Q: The target is an XRE family transcriptional regulator from Burkholderiales, possibly one domain of it: MQSSRLNPPAQKDLRRAFAEAIVERRNELAVSQEMLAEACDLSVSYVSLLERGQRNLTVYSAAKLAAALGMQTSQLVLLAEAKLKNLKRQ

The starting binder is an antibody Fv: VH: QVQLQQPGTDLVKPGASVKLSCKASGYTSNIVFLHWVKQRPGQGLEWIGNILIRNGKTNQNEKFKNKATLTVDKSSSTAYMHLSSLTSEDSAVYYCAIYYYSEEYWGQGTTLTVSS VL: DIVMTQSQKFMSTSVGDRVSVTCKASQNIDTYLAWYQQKPGQSPKALIYSASNRFSGVPDRFTGSGSGTDFTLTISDVQSEDLTEYFCEQGYARPLTFGGGTKLEIK

The predicted pose of the binder on its target:
Amino acid sequence: MQSSRLNPPAQKDLRRAFAEAIVERRNELAVSQEMLAEACDLSVSYVSLLERGQRNLTVYSAAKLAAALGMQTSQLVLLAEAKLKNLKRQ
Amino acid sequence: QVQLQQPGTDLVKPGASVKLSCKASGYTSNIVFLHWVKQRPGQGLEWIGNILIRNGKTNQNEKFKNKATLTVDKSSSTAYMHLSSLTSEDSAVYYCAIYYYSEEYWGQGTTLTVSS
Amino acid sequence: DIVMTQSQKFMSTSVGDRVSVTCKASQNIDTYLAWYQQKPGQSPKALIYSASNRFSGVPDRFTGSGSGTDFTLTISDVQSEDLTEYFCEQGYARPLTFGGGTKLEIK
């Protein structure tokens, strides 16, 4: 079995991983999708699509979301990578 | 770093209203959401709600919908919680808090006593 | 609302012991659970997030475990400053809810 660091993940798996990371952190803050969208100047529909794994997350949008979620961008990425490992095991 | 400053005590009469404050200092530009939590003596903690500092939009625990009103004054970096129609059930310590991912900041808490 | 139950209100232990504090959720909350410590007269201090991750500066003797509905905070090599109160919090659904607390006391 090769490490995920050697091969990029499938696009759908990466979208799912970030979706799960964003949902988990937003729930920990008890913040609605509307409040998160307002906190980071994104549309509610875009946040909803991200959380359903139906949009790629740009680096800039990741930075805006992380800040609104009280995280460094690196922490959001690390959380998503942890979710990615769980997805691959399934 | 951020520090959250709350008055230590407040004494009020039943039926009155009170406005509790939470003043942020330090590196406050990164504060996005601020939370309020109630703790009665010998009982657990209850989440009251949070407020988006930028525009004052709130999420509140439905239990507190008609009891607590959350506001913020960005110019003074102060969040407020207005409690109305006070009863002995409102006697508690009230905390404000900021939930960063791996680090949380809590005020010292305000002890509210509702007594005739 | 999700009910968080800490069935032991008080637990007796000694310095150097290993003690486990339990928390049960009324429904599946995945790993969306935090543990807090609170000393008398002080605000809560966050110890564990996401069931098993330590907050910054929390000693290694504090370990969180569990998922779904059953969660445990384990304190190995208990220190005198650990003889205080612990409570859990779920972050799965609004409103955020807390356990009733468990006080660790000297035996």

Where does it sit?

A: Across several helices and the target loops at A30 and G70. Hydrophobic L29, V31, M35 and A39 are flanked by acidic E24, E28, E34, E38 and D41. Binder residues carry H: or L: for heavy or light chain, numbered sequentially along each; target residues have no prefix. All structures and binding changes here are computed, with none confirmed by measurement.

Q: Is H:R54K + H:Y99V + H:S102G beneficial, detrimental or neutral?

A: Predicted beneficial, so it becomes the best design so far. In CDR-H2, lysine keeps arginine's salt bridge to D41 and hydrogen bond to the E38 backbone. In CDR-H3, H:V99 trades a backbone bond to R25 for packing against L29 and G70, while H:G102 trades serine's bond to Q75 for a backbone bond with G70. Smaller residues may fit this loop better, though no mutation is isolated.

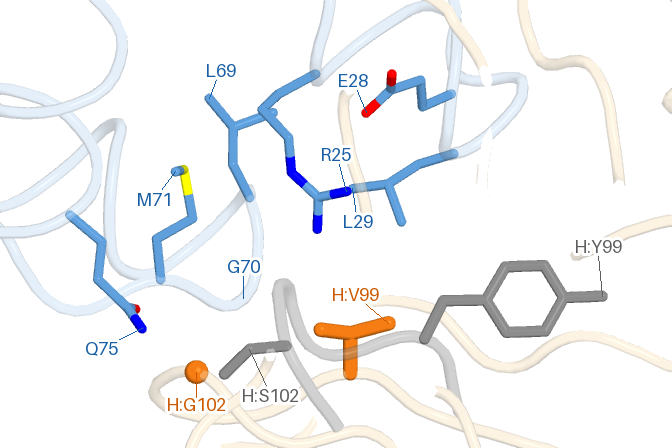
H:Y99V and H:S102G near R25, L29, G70 and Q75, with old side chains gray, new ones orange and target residues blue. In every panel, a dashed line is a polar contact in that particular model; the text goes by what most predictions agree on, which may be fewer bonds.

Q: Does adding H:L52F + H:T58V + L:S50R damage the interface?

A: Yes, predicted binding suffers greatly, and no reliable pose emerges. Beforehand, H:L52 rests on M35 and A39, H:T58 grazes M35, and L:S50 hydrogen-bonds to E28. Phenylalanine or arginine may be too bulky there.

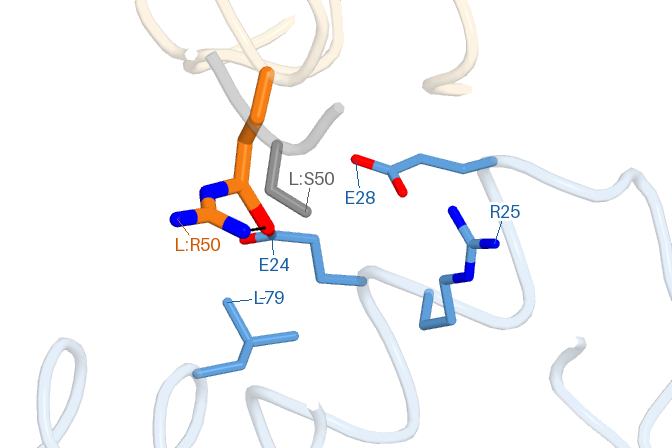
L:S50R near E24, R25 and E28.

Q: What happens to affinity with H:L52F + H:G102P + L:S50I?

A: Predicted affinity falls sharply, and the binder cannot be placed with confidence. Proline would constrain the backbone where H:G102 meets G70, and isoleucine lacks the hydroxyl that L:S50 offers E28. Crowding by H:L52F is again possible.

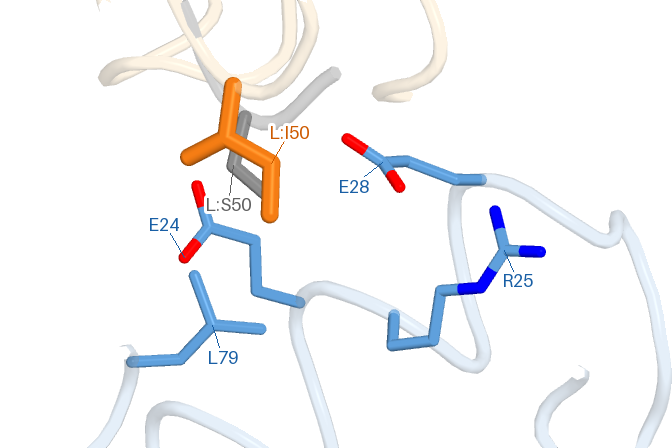
L:S50I near E24, R25 and E28.

Q: Is H:Y101N + L:Y49S + L:R94F predicted to bind more strongly?

A: No, far more weakly. H:N101 keeps the backbone bond with G70 but leaves Q72. Shrinking framework residue L:Y49 removes its packing against R25 and M71, and L:F94 only brushes A30, where arginine rests. The lost packing may explain the drop.

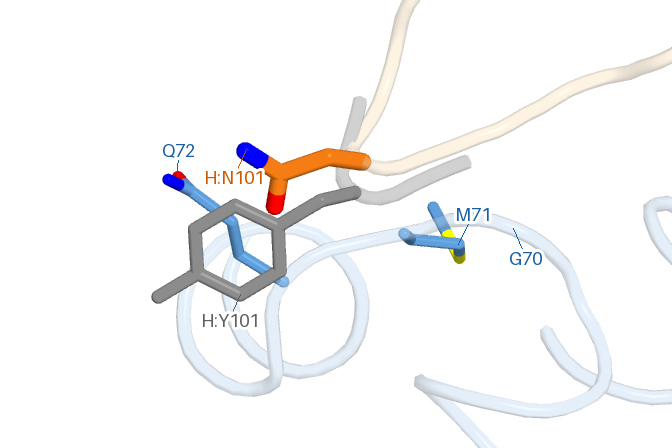
H:Y101N beside G70, M71 and Q72.

Q: Would H:F33I + H:Y101H + H:G102T improve, impair or maintain binding?

A: It is expected to impair binding badly. In CDR-H1, isoleucine retains V31 and M35 but loses A39, and neighboring H:V32 leaves A68. Both CDR-H3 replacements keep their G70 bonds, and threonine adds one to Q75, so losing the H:F33 ring is a plausible but unproven cause.

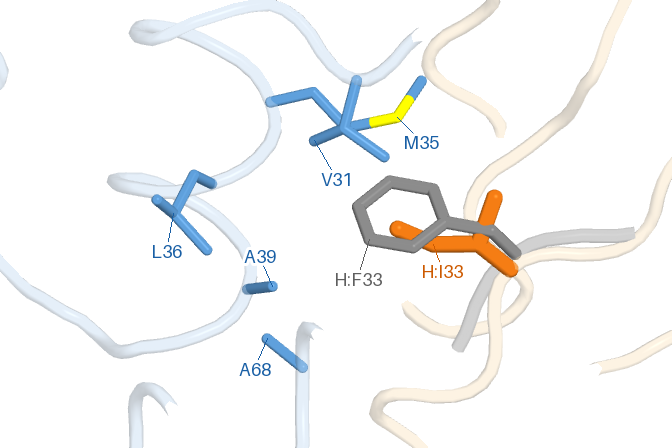
H:F33I among V31, M35, A39 and A68.

Q: Is H:L52E + H:N59Q + H:Y101H worth it?

A: Probably not; binding is predicted to fall. H:E52 reaches the A39 backbone but puts negative charge beside E38. H:Q59 loses asparagine's bond to the A30 backbone, and H:H101 loses the G70 bond. Repulsion and missing bonds could both contribute.

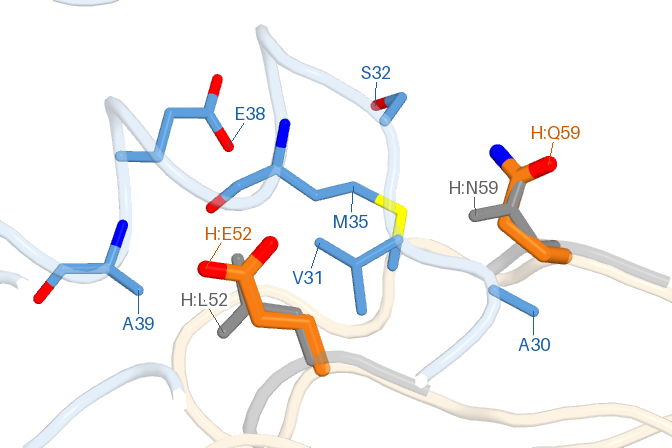
H:L52E and H:N59Q near A30, M35, E38 and A39.

Q: Which label fits H:Y101K + L:S56V + L:R94Y: beneficial, detrimental or neutral?

A: Strongly detrimental in the prediction, with no dependable pose to show why. The step replaces side chains resting on Q72 (H:Y101) and A30 (L:R94), plus L:S56, which skims Q75.

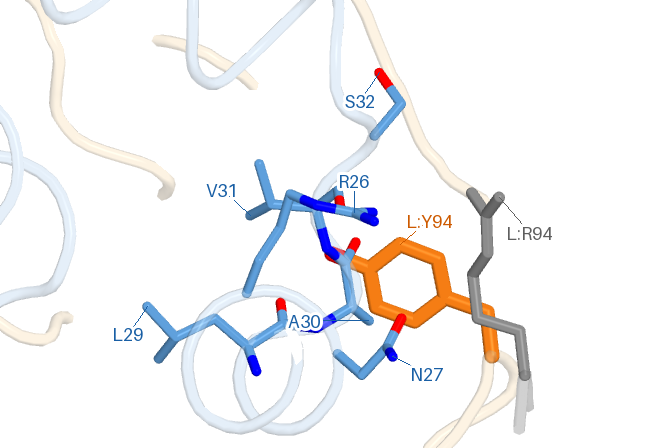
L:R94Y laid onto the earlier design's pose, near A30 and S32.

Q: Would H:S29F + H:K54G + H:K57R harm the interface?

A: Yes, modelled binding suffers heavily, and the pose becomes uncertain. H:S29 has no stable contact to lose, but glycine cannot replace the H:K54 salt bridge to D41. Arginine preserves the charge that H:K57 offers E34 and E38, though in a different shape.

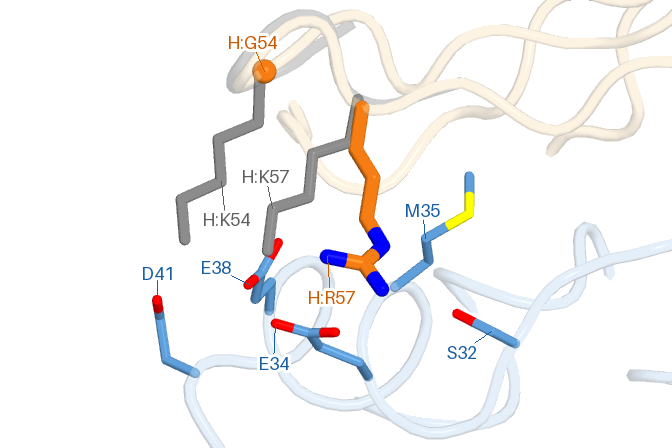
H:K57R and H:K54G laid onto the earlier design's pose, near E34, E38 and D41.

Q: How does affinity respond to H:L52N + H:N55F + L:L96N?

A: Computed affinity drops steeply, leaving no trustworthy pose. Two leucines turn polar: H:L52 on M35 and A39, and L:L96 on A30. Meanwhile, phenylalanine cannot make the H:N55 hydrogen bond to E38. Each swap seems mismatched to its partner.

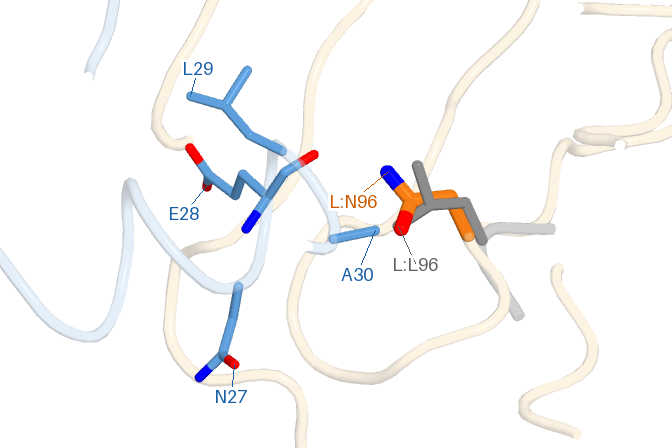
L:L96N laid onto the earlier design's pose, near L29 and A30.

Q: Should H:F33V + L:Y49I + L:S50N bind more strongly?

A: No, it is predicted to bind much more weakly, without a settled pose. It removes the rings covering V31, M35 and A39 (H:F33) and R25 and M71 (L:Y49), and alters a hydrogen-bond partner of E28. Shorter branched side chains may leave gaps.

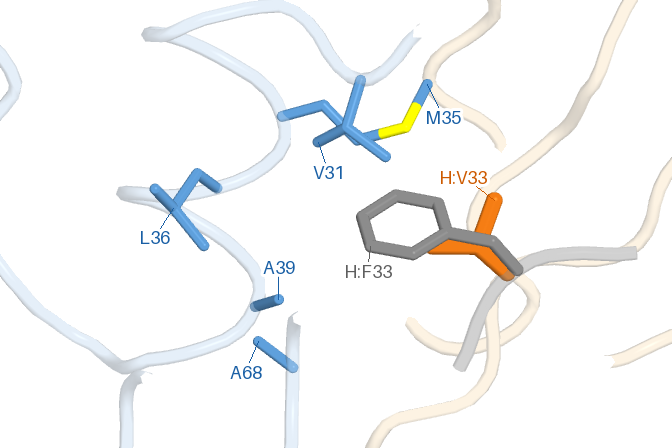
H:F33V among V31, M35, A39 and A68.

Q: What is the estimate for L:Y32R + L:N53T + L:R94T?

A: It is predicted to improve binding and becomes the best design so far. In CDR-L1, tyrosine lies against E24 and N27, whereas arginine lies against E24 and E28. Positive charge plausibly suits that acidic pair, although no salt bridge appears. L:T53 loses a marginal contact with L79, and L:T94 scarcely reaches A30. The gain cannot be assigned to one mutation.

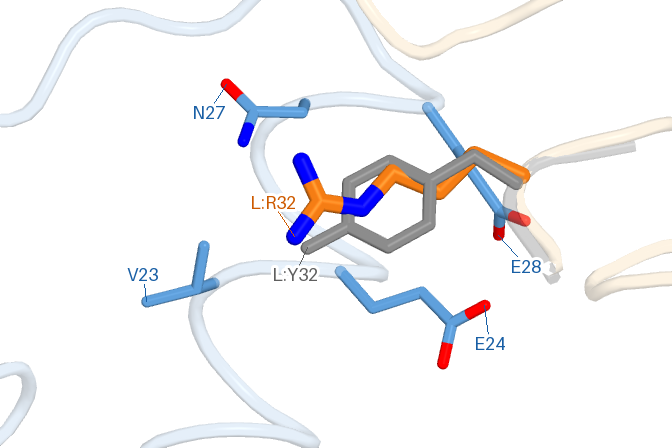
L:Y32R beside E24, N27 and E28.

Q: Is H:Y101Q + H:E103Y + H:E104D worth adding to that?

A: Probably, yes. A gain is predicted, making this the best design so far. Glutamine keeps tyrosine's G70 backbone bond and Q72 packing, while H:Y103 and H:D104 make no lasting target contact. Elsewhere, H:V32 regains A68, H:L52 regains M35 and L:S50 bonds to E24, but H:I31 leaves A39 and A67. The mutated residues' own contacts do not explain the gain.

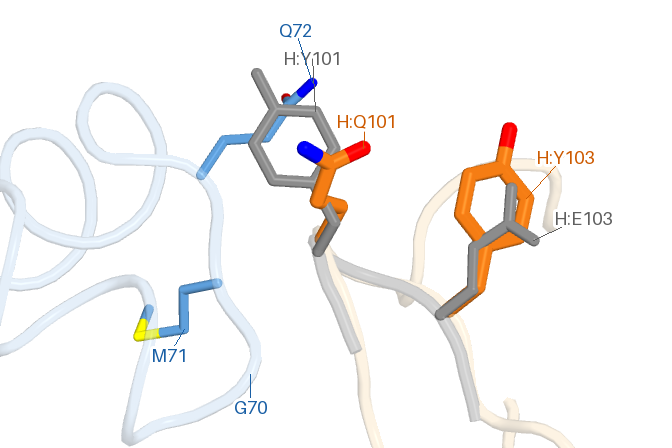
H:Y101Q and H:E103Y with G70, M71 and Q72.

Q: How would you label H:K54Y + L:Y49T + L:G91Q?

A: Highly detrimental, by prediction. H:Y54 forfeits both the D41 salt bridge and the E38 backbone bond. L:T49 gives up the packing on R25 and M71. In CDR-L3, L:Q91 leans on E28 but loses glycine's backbone bond to it. Three separate anchors seem to loosen together.

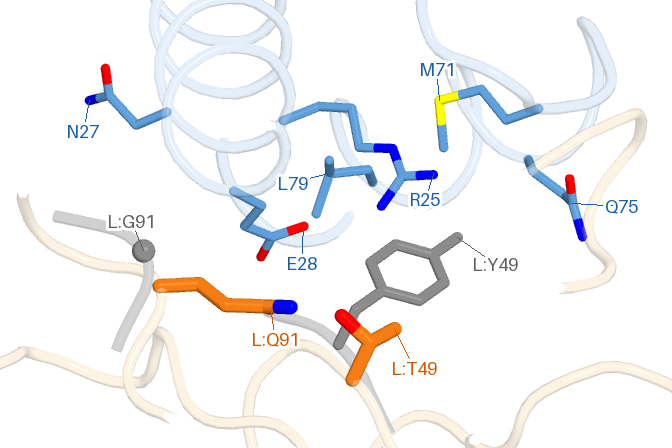
L:Y49T and L:G91Q near R25, E28 and M71.

Q: Does H:K54R + H:V99Y + H:Q101R damage the interface?

A: No, predicted binding holds, though the best design so far stays unchanged. H:R54 makes the same bonds as lysine, H:Y99 shifts packing from G70 to L29, and H:R101 leaves Q72 but keeps its G70 bond. Those preserved bonds may account for the tolerance.

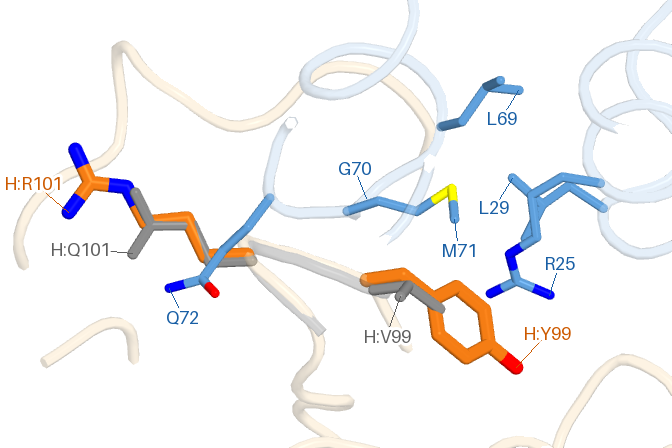
H:Q101R and H:V99Y near L29, G70 and Q72.

Q: What does H:Y100S + H:Q101T + L:Y49I do to affinity?

A: Predicted affinity falls. H:S100, like tyrosine, only grazes G70. H:T101 keeps its backbone bond but loses Q72, and L:I49 rests on E28 instead of R25 and M71, again suggesting that the L:Y49 ring is useful.

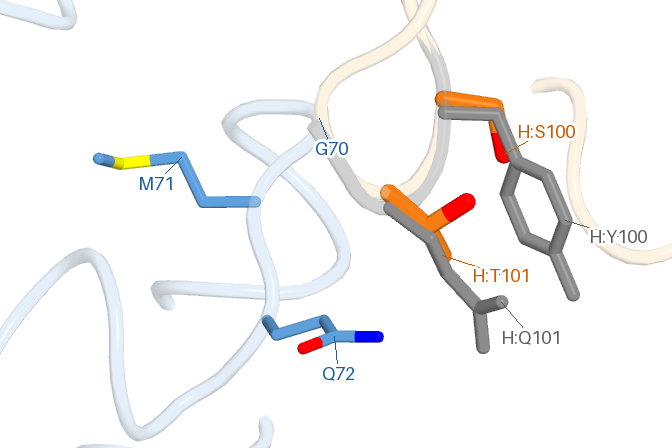
H:Q101T and H:Y100S beside G70, M71 and Q72.

Q: Is H:Y100W + L:S56R + L:Y92H predicted to bind more tightly?

A: No, it appears comparable and is not carried forward. H:W100 and L:H92 stay peripheral, near G70 and N27 respectively. L:R56 exchanges serine's Q75 hydrogen bond for packing on Q72. L:R32 gains a salt bridge to E24 as L:S50 loses packing there, so the changes may offset each other.

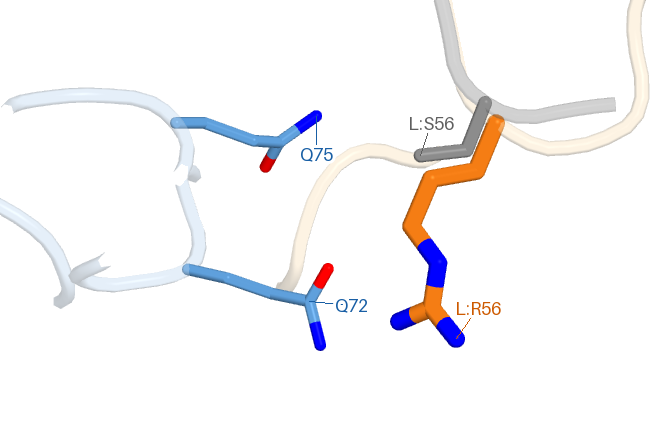
L:S56R near Q72 and Q75.

Q: Which design comes out best overall?

A: The one carrying H:R54K + H:Y99V + H:Y101Q + H:S102G + H:E103Y + H:E104D + L:Y32R + L:N53T + L:R94T. It is predicted to bind far better than the start, with a confidently modelled interface.

Its sequence is: VH: QVQLQQPGTDLVKPGASVKLSCKASGYTSNIVFLHWVKQRPGQGLEWIGNILIKNGKTNQNEKFKNKATLTVDKSSSTAYMHLSSLTSEDSAVYYCAIVYQGYDYWGQGTTLTVSS VL: DIVMTQSQKFMSTSVGDRVSVTCKASQNIDTRLAWYQQKPGQSPKALIYSASTRFSGVPDRFTGSGSGTDFTLTISDVQSEDLTEYFCEQGYATPLTFGGGTKLEIK

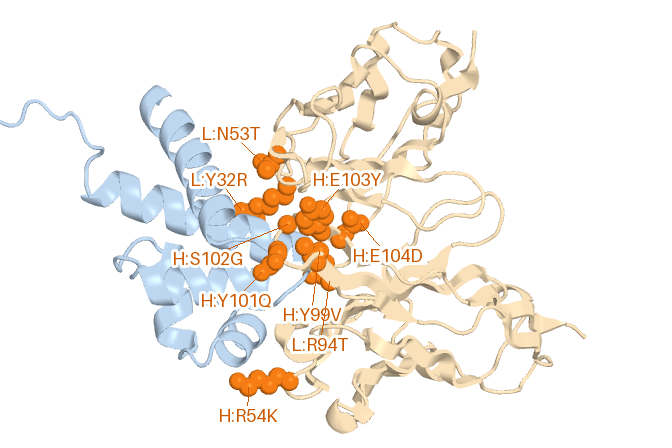
The final complex, with the target pale blue, the binder pale orange and side chains that differ from the start as orange spheres.

Q: What does this target want from a binder?

A: The predictions favor a hydrophobic center: aromatic H:F33 over V31, M35, A39 and A68, leucine at H:52 against M35 and A39, and H:W47 and L:L96 on A30. Around it, they favor positive side chains facing acids, with H:K54 (or arginine) at D41, H:K57 at E34 and E38, and L:R32 at E24 and E28.

Compact polar residues supply hydrogen bonds: H:N50 and H:N59 to the A30 backbone, H:N55 to E38, and L:S50 to E24 and E28. Tyrosine at L:49 covers R25 and M71. Backbone bonds tie L:G91 to E28, and H:Q101 and H:G102 to G70, with some side-chain freedom at H:101.

The predictions disfavor shrinking H:F33 or L:Y49, removing the charge at H:54, making H:L52 polar or aromatic, and enlarging L:S50 or L:G91. Because every step combines mutations, these preferences at individual positions remain inferences.